Editing a nanobody against a Bacillus thuringiensis DUF6973 protein

The target is a DUF6973 domain-containing protein from Bacillus thuringiensis.

Target sequence: MQKLIWPRKINFEFVTYGACSVLAKTTSEKYYSNSTLYQGNGDAFRHSFWNAALTKELGAIKGRDVGVARAKVWTDAHEQYSSGVDKEMDLYNNEVGRTIAYNNYSWSINLYSSHIRNEVANGSMVRIAEDKLVRTNGDL

Starting nanobody, numbered sequentially along the chain: QVQLVESGGGLVQAGGSLRLSCAASGFTVSKNVMYWYRQAPGKEREWVAAIDVDGDLTEYADSVKGRFTISRDNAKNTVYLQMNSLKPEDTAVYYCYVYRRGEYWGQGTQVTVSA

Predicted complex (target, then binder):
């Protein structure tokens, strides 16, 4: 039986980070077209939902203040190689997701998904059009 | 202009039922996640229930699961909260809520459950 080798030491936060990343990616692909998954509405959803789910899960033991702080550490590290307007977009949407989960910590992860899709459709997050940050919209 | 108007509150004995209504205008209920919150005297406002755009996902606070049901009537642009097996601790002002680039709250409707 062949095992997949992970090159880094695995701990609870790293495993949780990866699981939430996969969930955000698959959920974004479920609701948004391929054309929006990079710089578009699907990208905005994915980053915000990823941060909301991660805040919820990392705060499960020590509470939402810890969850927000740890989620920020992990997702900022993810963005360390980004630059320019792409980094601005991702940092903004990441923060929105953490704020939603902090303020609504009792919600299920499924409700985070529904709420964030609603916020994307209503223009509450940012995407890139013509190399500029613009508000999200209802395009799927 | 977004407007939410709650109705259906009142005084009821423990074990009784009430149905709250939230009539919405300025937006389409079926295209938004809709929420119920409540605020008991001296306590912070707390989330009670939500219904998503698809209508297939309904979510409830643990304190009301199995007793409360959120629903909507898209033709009337109205959201409902059916409250069964009411307890004195359900006594609160109940608010309808939607987020659309900002928070929108109704005026609230008082529910009082007597022992």
């Amino acid at each position: 039986m062949q095992k997949l080798i992970w090159p880094r030491k695995i701990n609870f936060e790293f495993v949780t980070y990866g699981a939430c990343s996969v969930l955000a990616k698959t959920t974004s692909e479920k609701y948004y077209s391929n054309s929006t998954l990079y710089q578009g509405n699907g990208d905005a959803f994915r980053h915000s939902f990823w941060n909301a789910a991660l805040t919820k899960e990392l705060g499960a033991i020590k509470g939402r203040d810890v969850g927000v702080a740890r989620a920020k550490v992990w997702t900022d590290a993810h963005e360390q190689y980004s630059s320019g307007v792409d980094k601005e977009m991702d940092l903004y949407n990441n923060e929105v997701g953490r704020t939603i989960a902090y303020n609504n910590y009792s919600w299920s992860i499924n409700l985070y998904s529904s709420h964030i899709r609603n916020e994307v459709a209503n223009g509450s997050m940012v995407r890139i059009a013509e190399d500029k940050l613009v508000r999200t919209n209802g395009d799927l | 202009q977004v407007q939410l108007v709650e109705s259906g509150g009142g005084l009821v004995q423990a074990g009784g039922s009430l149905r709250l209504s939230c009539a919405a205008s300025g937006f389409t209920v079926s295209k938004n996640v809709m929420y119920w919150y409540r605020q008991a005297p001296g306590k912070e406002r707390e989330w009670v229930a939500a219904i998503d755009v698809d209508g297939d996902l309904t979510e409830y606070a643990d304190s009301v699961k199995g007793r409360f049901t959120i629903s909507r009537d898209n033709a009337k642009n109205t959201v409902y909260l059916q409250m069964n097996s009411l307890k004195p601790e359900d006594t609160a002002v109940y608010y309808c809520y939607v987020y659309r680039r900002g928070e929108y709250w109704g005026q609230g409707t008082q529910v009082t459950v007597s022992a």

Every structure and every effect on binding described here is a computed prediction, not a measurement.

The first variant carries V33F+R100K, and predicted binding is greatly reduced. In the starting design, Val33 in the binder's CDR1 rests against the target's Ser114, while Arg100 in CDR3 only grazes the target's Asn122. One edit replaces a small branched side chain with an aromatic ring, and the other keeps a positive charge but changes its shape. The variant cannot be placed reliably on the target, so there are no new contacts to explain the loss, and neither edit can be blamed individually. The starting design stays.

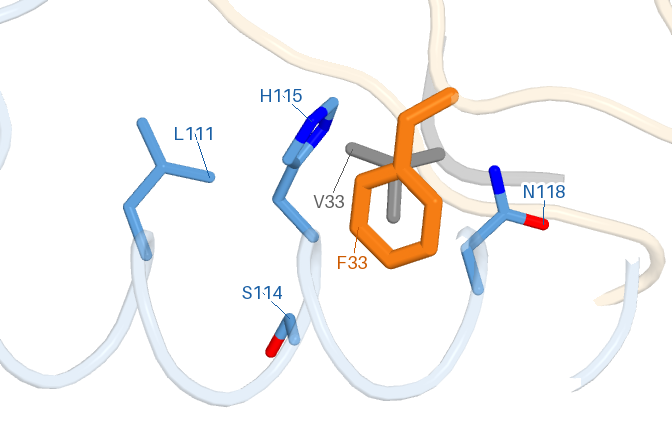
The V33F edit beside the target's Leu111, Ser114, His115 and Asn118, with the old side chain in gray, the new one in orange and target residues in blue. These views use one predicted model apiece and draw its polar contacts as dashes; the text follows the consensus of the predictions, so the two can differ.

Next comes N32R+L57Y, which is expected to hurt badly. Before the edits, the binder's Asn32 in CDR1 lightly touches the target's Asn118 and Asn122, and Leu57 in CDR2 lies against the target's Asn110. Both replacements are larger, with arginine adding a charge and tyrosine a ring tipped by a hydroxyl. No dependable model of the complex emerges to show which change is poorly tolerated, and both are dropped.

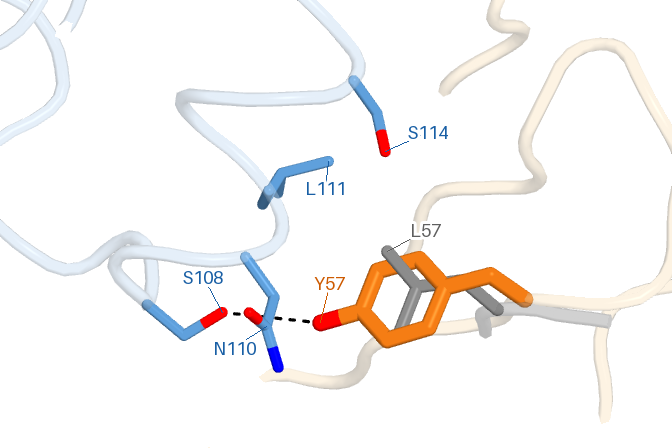
The L57Y edit with the target's Ser108, Asn110, Leu111 and Ser114.

With Y99W+R100K, both in CDR3, predicted binding is essentially unchanged. The binder's Tyr99 sits against the target's His115 and Glu119 and has a backbone hydrogen bond to Asn118. Tryptophan keeps these contacts and extends to the target's Ser124. Lys100 forms a hydrogen bond to the target's Asn122, and the binder's framework residue Tyr37 gains one to the target's Asn104. Extra contacts need not bring a net gain, perhaps because polar groups must give up water to form them. The edits are not kept.

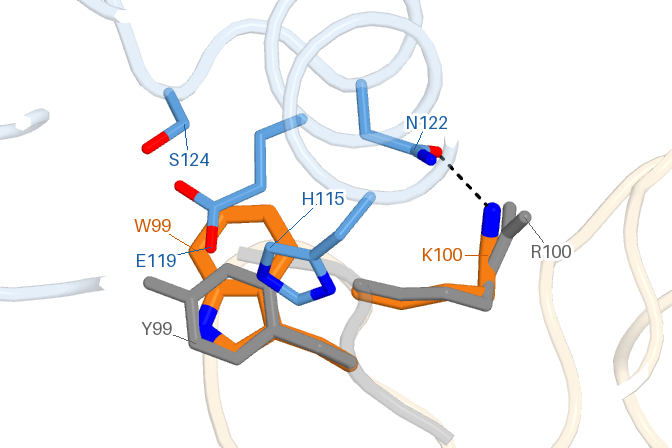
Y99W+R100K near the target's His115, Glu119, Asn122 and Ser124.

The pair D52N+Y99F sharply reduces predicted binding. Asp52 in the binder's CDR2 has only marginal contact with the target's Ser114, and asparagine removes its charge. Phenylalanine keeps the ring that Tyr99 lays against the target's His115 and Glu119, but lacks the hydroxyl. These are chemically modest changes, yet the variant has no trustworthy bound arrangement, and the cause remains open. The starting sequence is still the best design so far.

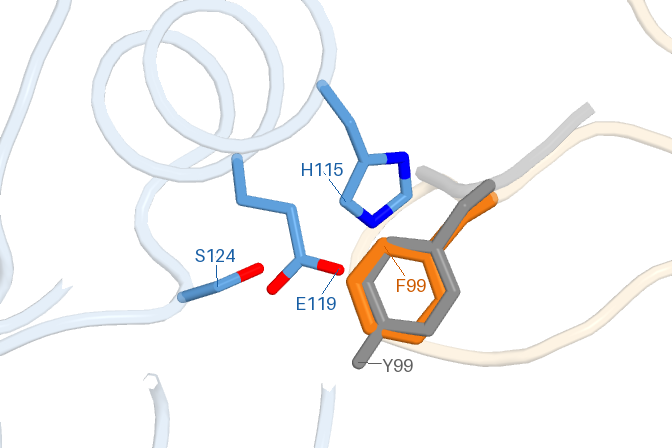
The Y99F edit with the target's His115, Glu119 and Ser124.

The following variant combines K31R+V33F+V53T, and predicted binding is greatly improved. In CDR1, Lys31 only brushes the target's Asn118, whereas Arg31 makes backbone hydrogen bonds with Asn118 and Asn122 and a further hydrogen bond to Asn122. Where Val33 meets just the target's Ser114, Phe33 spreads across Leu111, Ser114, His115 and Asn118, which line one face of a helix. Position 53 in CDR2 goes from no lasting contact to a faint touch on the target's Asn118.

The rest of the interface adjusts. The binder's Tyr35 gains packing against the target's Leu111 and His115, and Tyr37 gains a hydrogen bond to the target's Asn104. The binder's Leu57, Glu59 and Tyr99 lose their packing against the target's Asn110, Leu111 and Glu119, respectively. A plausible reading is that the ring covers the helix while position 31 secures its polar end, though no edit is isolated. V33F also appears in the first variant, so its outcome evidently depends on the accompanying edits. All three edits are carried forward in the best design so far.

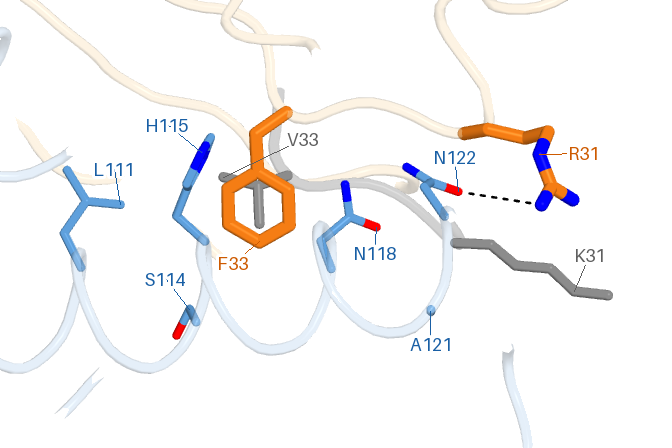
V33F and K31R along the target's Leu111, Ser114, His115, Asn118, Ala121 and Asn122.

On this background, Y35R+Y99N is expected to hurt severely. The binder's Tyr35 in CDR1 nestles against the target's Trp107, Leu111 and His115 and hydrogen bonds to that histidine, while Tyr99 now lies on the target's Ile100 and His115. The edits replace these rings with a flexible charged chain and a short amide. Losing broad surfaces that suit nonpolar and aromatic neighbors is a likely cause, although the variant's placement is too uncertain to confirm it. Both tyrosines stay.

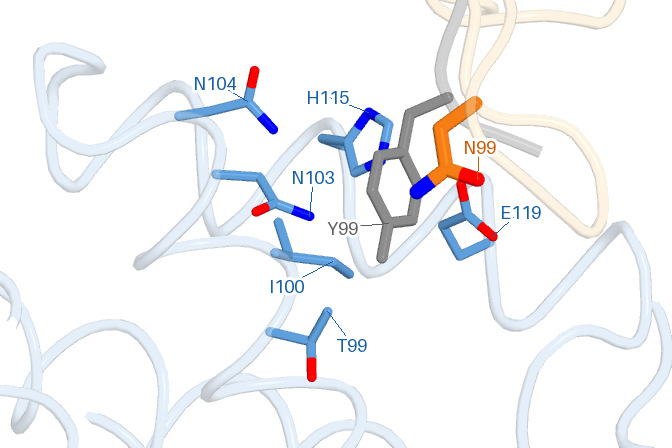
Y99N, with the variant laid onto the earlier design's pose, near the target's Ile100, Asn103, Asn104, His115 and Glu119.

Predicted binding falls steeply with the single edit F33G. Glycine removes the whole side chain that covers the target's Leu111, Ser114, His115 and Asn118, and it also makes the backbone more flexible. No reliable complex is obtained. Since nothing else changes, the result supports the idea that the binder's Phe33 is an important anchor, and it is retained.

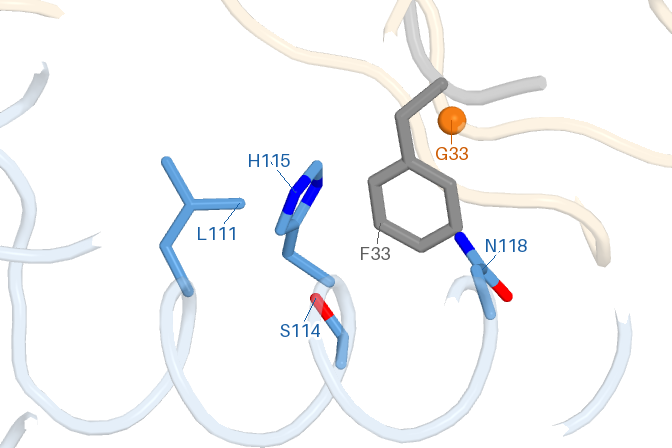
The F33G edit opposite the target's Leu111, Ser114, His115 and Asn118.

Y35I, also made alone, leaves predicted binding much reduced. Isoleucine is hydrophobic, but it has neither the flat ring that the binder's Tyr35 presents to the target's Trp107 and Leu111 nor a side-chain group that can hydrogen bond to His115. The variant's own contacts cannot be assigned with confidence. The position appears to need more than hydrophobicity, whether that is reach, ring shape or the hydroxyl, and the edit is discarded.

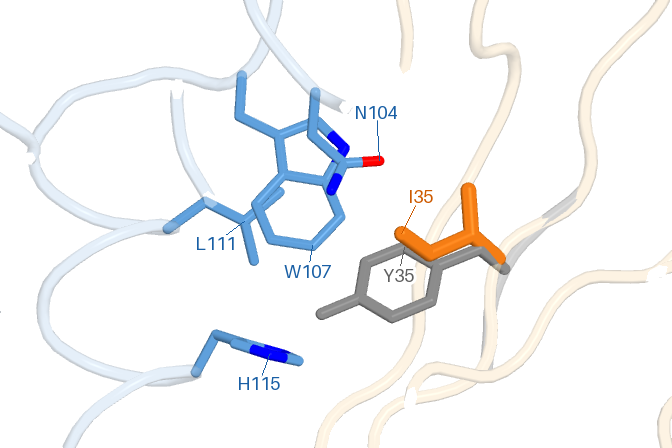
Y35I, with the variant superimposed on the earlier design's pose, beside the target's Asn104, Trp107, Leu111 and His115.

For F33Y+T53Q+E59D, the result is a large drop in predicted binding. Tyrosine adds a hydroxyl to the ring lying on the target helix, and glutamine lengthens a residue that just reaches the target's Asn118. Aspartate shortens Glu59 in CDR2, which at this stage hydrogen bonds to the target's Ser108 and Asn110. A crowded hydroxyl or an acid that falls short could each be costly, but with three edits and no credible bound structure these remain guesses. None is adopted.

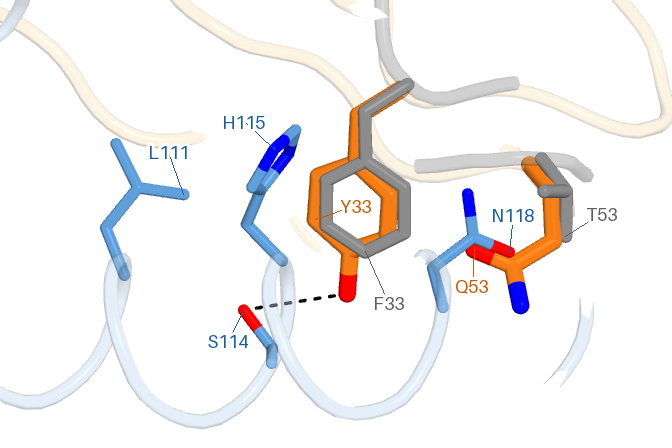
F33Y and T53Q with the target's Leu111, Ser114, His115 and Asn118.

The edit R31N is expected to hurt a great deal. The binder's Arg31 hydrogen bonds to the target's Asn118 and Asn122, partly through backbone atoms. Asparagine can form hydrogen bonds too, yet this variant finds no well-defined position on the target. Arginine's length or charge may help hold the loop where those bonds can form, which would make even backbone contacts depend on the side chain. Arg31 remains.

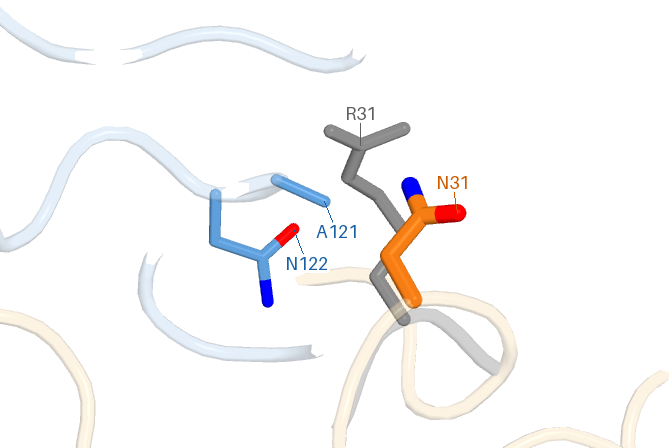
The R31N edit next to the target's Ala121 and Asn122.

With E103Q, in CDR3, predicted binding is improved. The binder's Glu103 rests against the target's Asn103, and glutamine keeps that contact with nearly the same shape and no charge. Nearby, the binder's Tyr99 regains its contact with the target's Glu119. Removing the negative charge may let the loop settle more favorably near that acidic residue, although the contact at the edited position does not itself explain the gain. This variant becomes the best design so far.

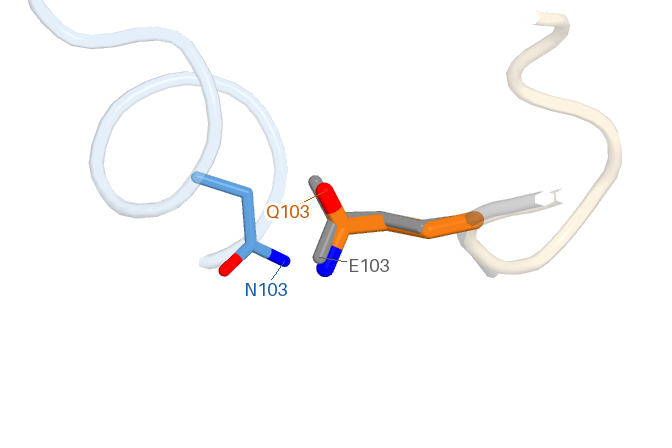
The binder's E103Q edit beside the target's Asn103.

Combining F33G+Y35F+Y99L reduces predicted binding by a wide margin. The edits remove the ring at position 33, take the hydroxyl from the tyrosine that hydrogen bonds to the target's His115, and put a smaller aliphatic side chain where Tyr99 meets the target's Ile100, His115 and Glu119. The resulting complex is too uncertain to interpret. F33G is already damaging alone, so the variant says little about the other two edits, and all are set aside.

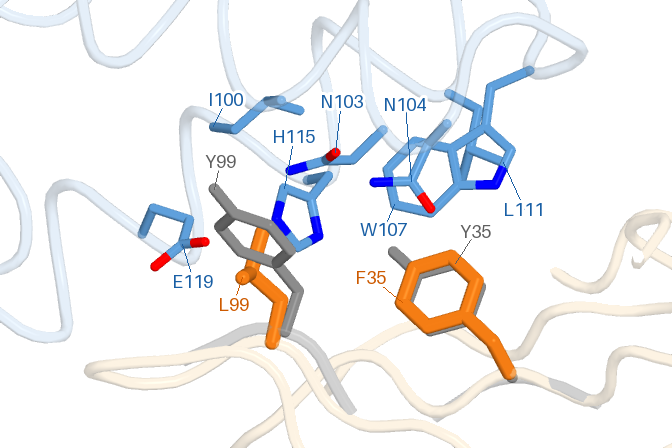
Y99L and Y35F, with the variant overlaid on the earlier design's pose, among the target's Ile100, Asn104, Trp107, Leu111, His115 and Glu119.

L57F leaves predicted binding about the same. The binder's Leu57 now only skims the target's Leu111 and Ser114, and phenylalanine makes fuller contact with both. A larger nonpolar side chain seems to fit here, but the closer fit brings no clear benefit in this variant. The best design so far keeps its leucine.

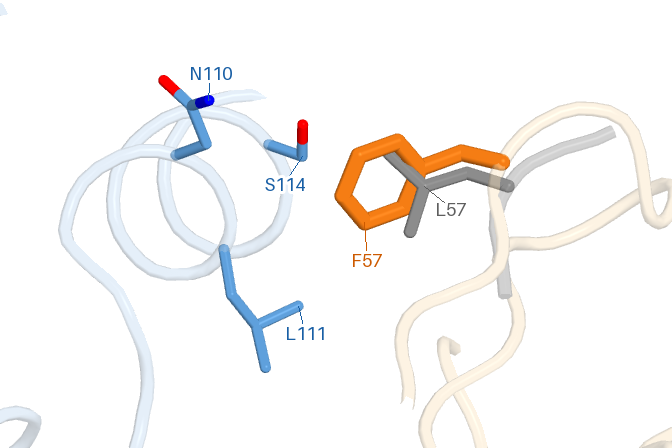
The L57F edit near the target's Asn110, Leu111 and Ser114.

When the edit is F33H, predicted binding is strongly reduced. His33 still meets the target's Ser114 and Asn118 but loses the contacts that phenylalanine makes with Leu111 and His115. The binder's Arg101 also loses its contact with the target's Ser124. The smaller, more polar ring apparently cannot cover the same stretch of helix, so being aromatic is not sufficient. The edit is rejected.

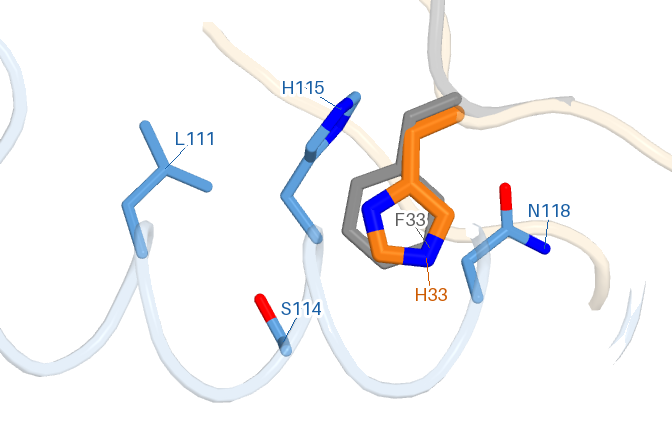
The F33H edit facing the target's Leu111, Ser114, His115 and Asn118.

At the same position, F33T is expected to hurt heavily. Threonine is short, branched and polar, and probably cannot span the target surface from Leu111 to Asn118 as phenylalanine does. There is no reliable bound model to inspect, but the outcome agrees with those for glycine and histidine in suggesting a need for a large nonpolar ring. Phe33 stays.

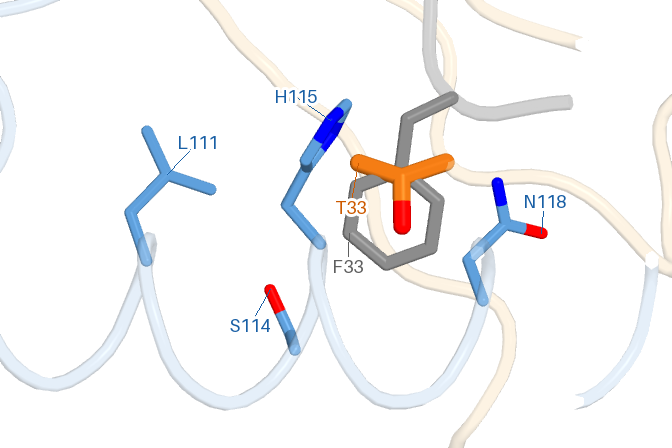
The F33T edit with the target's Leu111, Ser114, His115 and Asn118.

The CDR2 edit D54T makes no appreciable difference to predicted binding. Neither the binder's Asp54 nor the threonine replacing it has a persistent contact with the target, which probably explains the indifference. Compared with E103Q, it suggests that the value of removing a negative charge depends on where that charge sits. The edit is not carried forward.

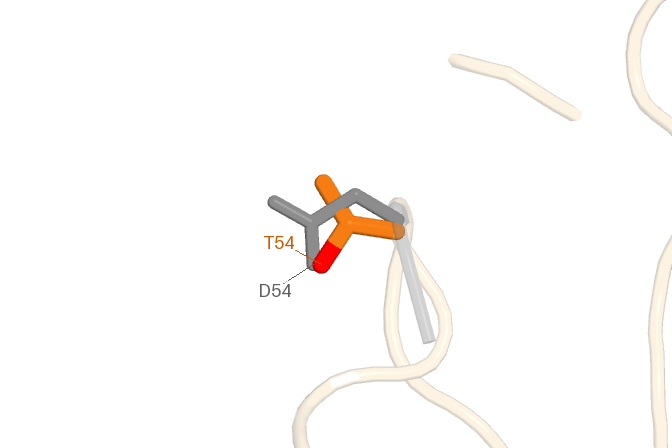
The D54T edit, with no target residue close enough to be drawn.

The variant V29F+L57F is expected to help. As before, Phe57 turns leucine's glancing touch on the target's Leu111 and Ser114 into close packing. Position 29 in CDR1 has no stable target contact as either valine or phenylalanine. Because L57F alone is about neutral on the same background, the gain seems to require V29F, either by itself or together with Phe57. Phe29 might support the shape of CDR1 from within the binder, but the interface contacts do not reveal a mechanism. Both edits enter the best design so far.

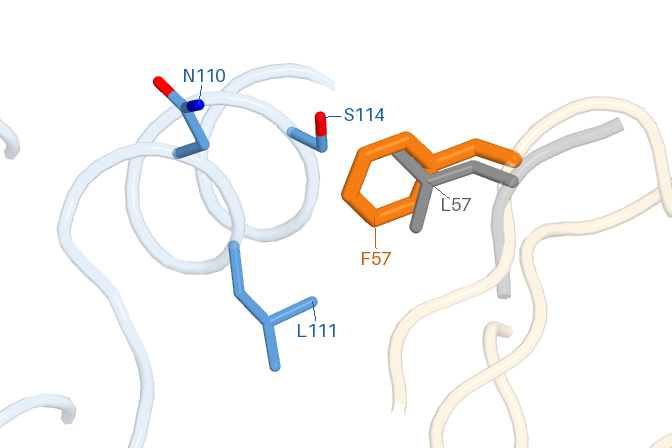
The L57F edit alongside the target's Asn110, Leu111 and Ser114.

With F57W+Y97R+R100Y, predicted binding is greatly reduced. Trp57 keeps the contacts with the target's Leu111 and Ser114 and adds Asn110. In CDR3, Arg97 preserves a hydrogen bond to the target's Asn104 but loses the packing that Tyr97 provides there, and Tyr100 gives up Arg100's faint contact with the target's Glu119.

Elsewhere, the binder's Asn32 gains a hydrogen bond to the target's Asn122, and Tyr99 leaves the target's Ile100 to lie against Trp107 and hydrogen bond to Asn104. The binder's Phe33 and Tyr35 both lose contact with the target's Leu111. The new interactions may come at the price of loosening the aromatic center of the interface, though no single edit can be held responsible. None is kept.

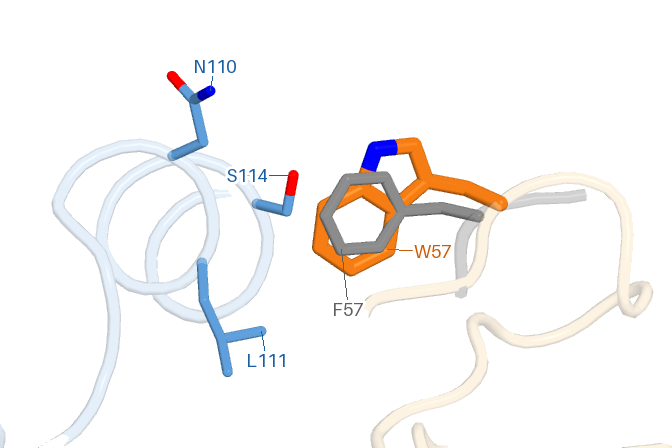
The F57W edit with the target's Asn110, Leu111 and Ser114.

The best design overall carries V29F+K31R+V33F+V53T+L57F+E103Q. Its predicted binding is greatly improved over the start, and its interface is modelled with confidence.

Final nanobody: QVQLVESGGGLVQAGGSLRLSCAASGFTFSRNFMYWYRQAPGKEREWVAAIDTDGDFTEYADSVKGRFTISRDNAKNTVYLQMNSLKPEDTAVYYCYVYRRGQYWGQGTQVTVSA

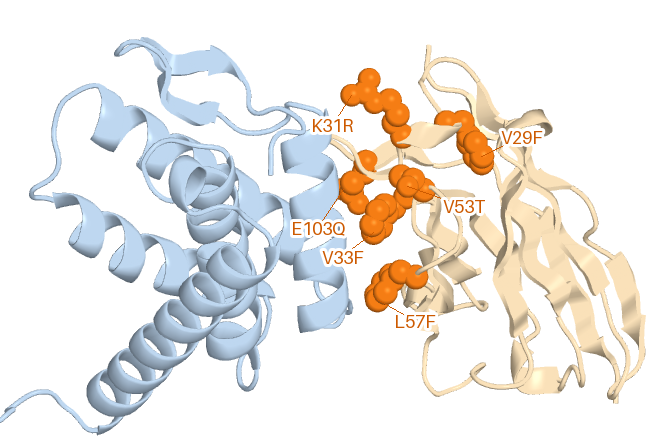
The whole final complex, with the target in pale blue, the binder in pale orange and the side chains that differ from the start as orange spheres.

Against this target, the predictions favor aromatic side chains covering Trp107 and the helix face formed by Leu111, Ser114, His115 and Asn118. The clearest preferences in the binder are phenylalanine at 33, for broad nonpolar coverage, and tyrosine at 35, which combines packing with a hydrogen bond to the target's His115. The binder's Trp47, Ala50 and Phe57 complete the cover around the target's Leu111, though the first two are untested. A large aromatic also appears to suit position 99, where tyrosine lies against the target's Ile100, Asn103, His115 and Glu119, but that position is never edited alone.

Around this center, the predictions favor arginine at binder position 31, by the target's Asn118 and Asn122, and neutral glutamine over glutamate at 103. The binder's Tyr37 and Tyr97 hydrogen bond to the target's Asn104, and its Glu59 to the target's Ser108. Phe29, away from the interface, is favored in combination with Phe57. The predictions disfavor smaller or more polar residues at 33, isoleucine at 35, asparagine at 31, and combinations that add contacts elsewhere while drawing Phe33 and Tyr35 away from the target's Leu111.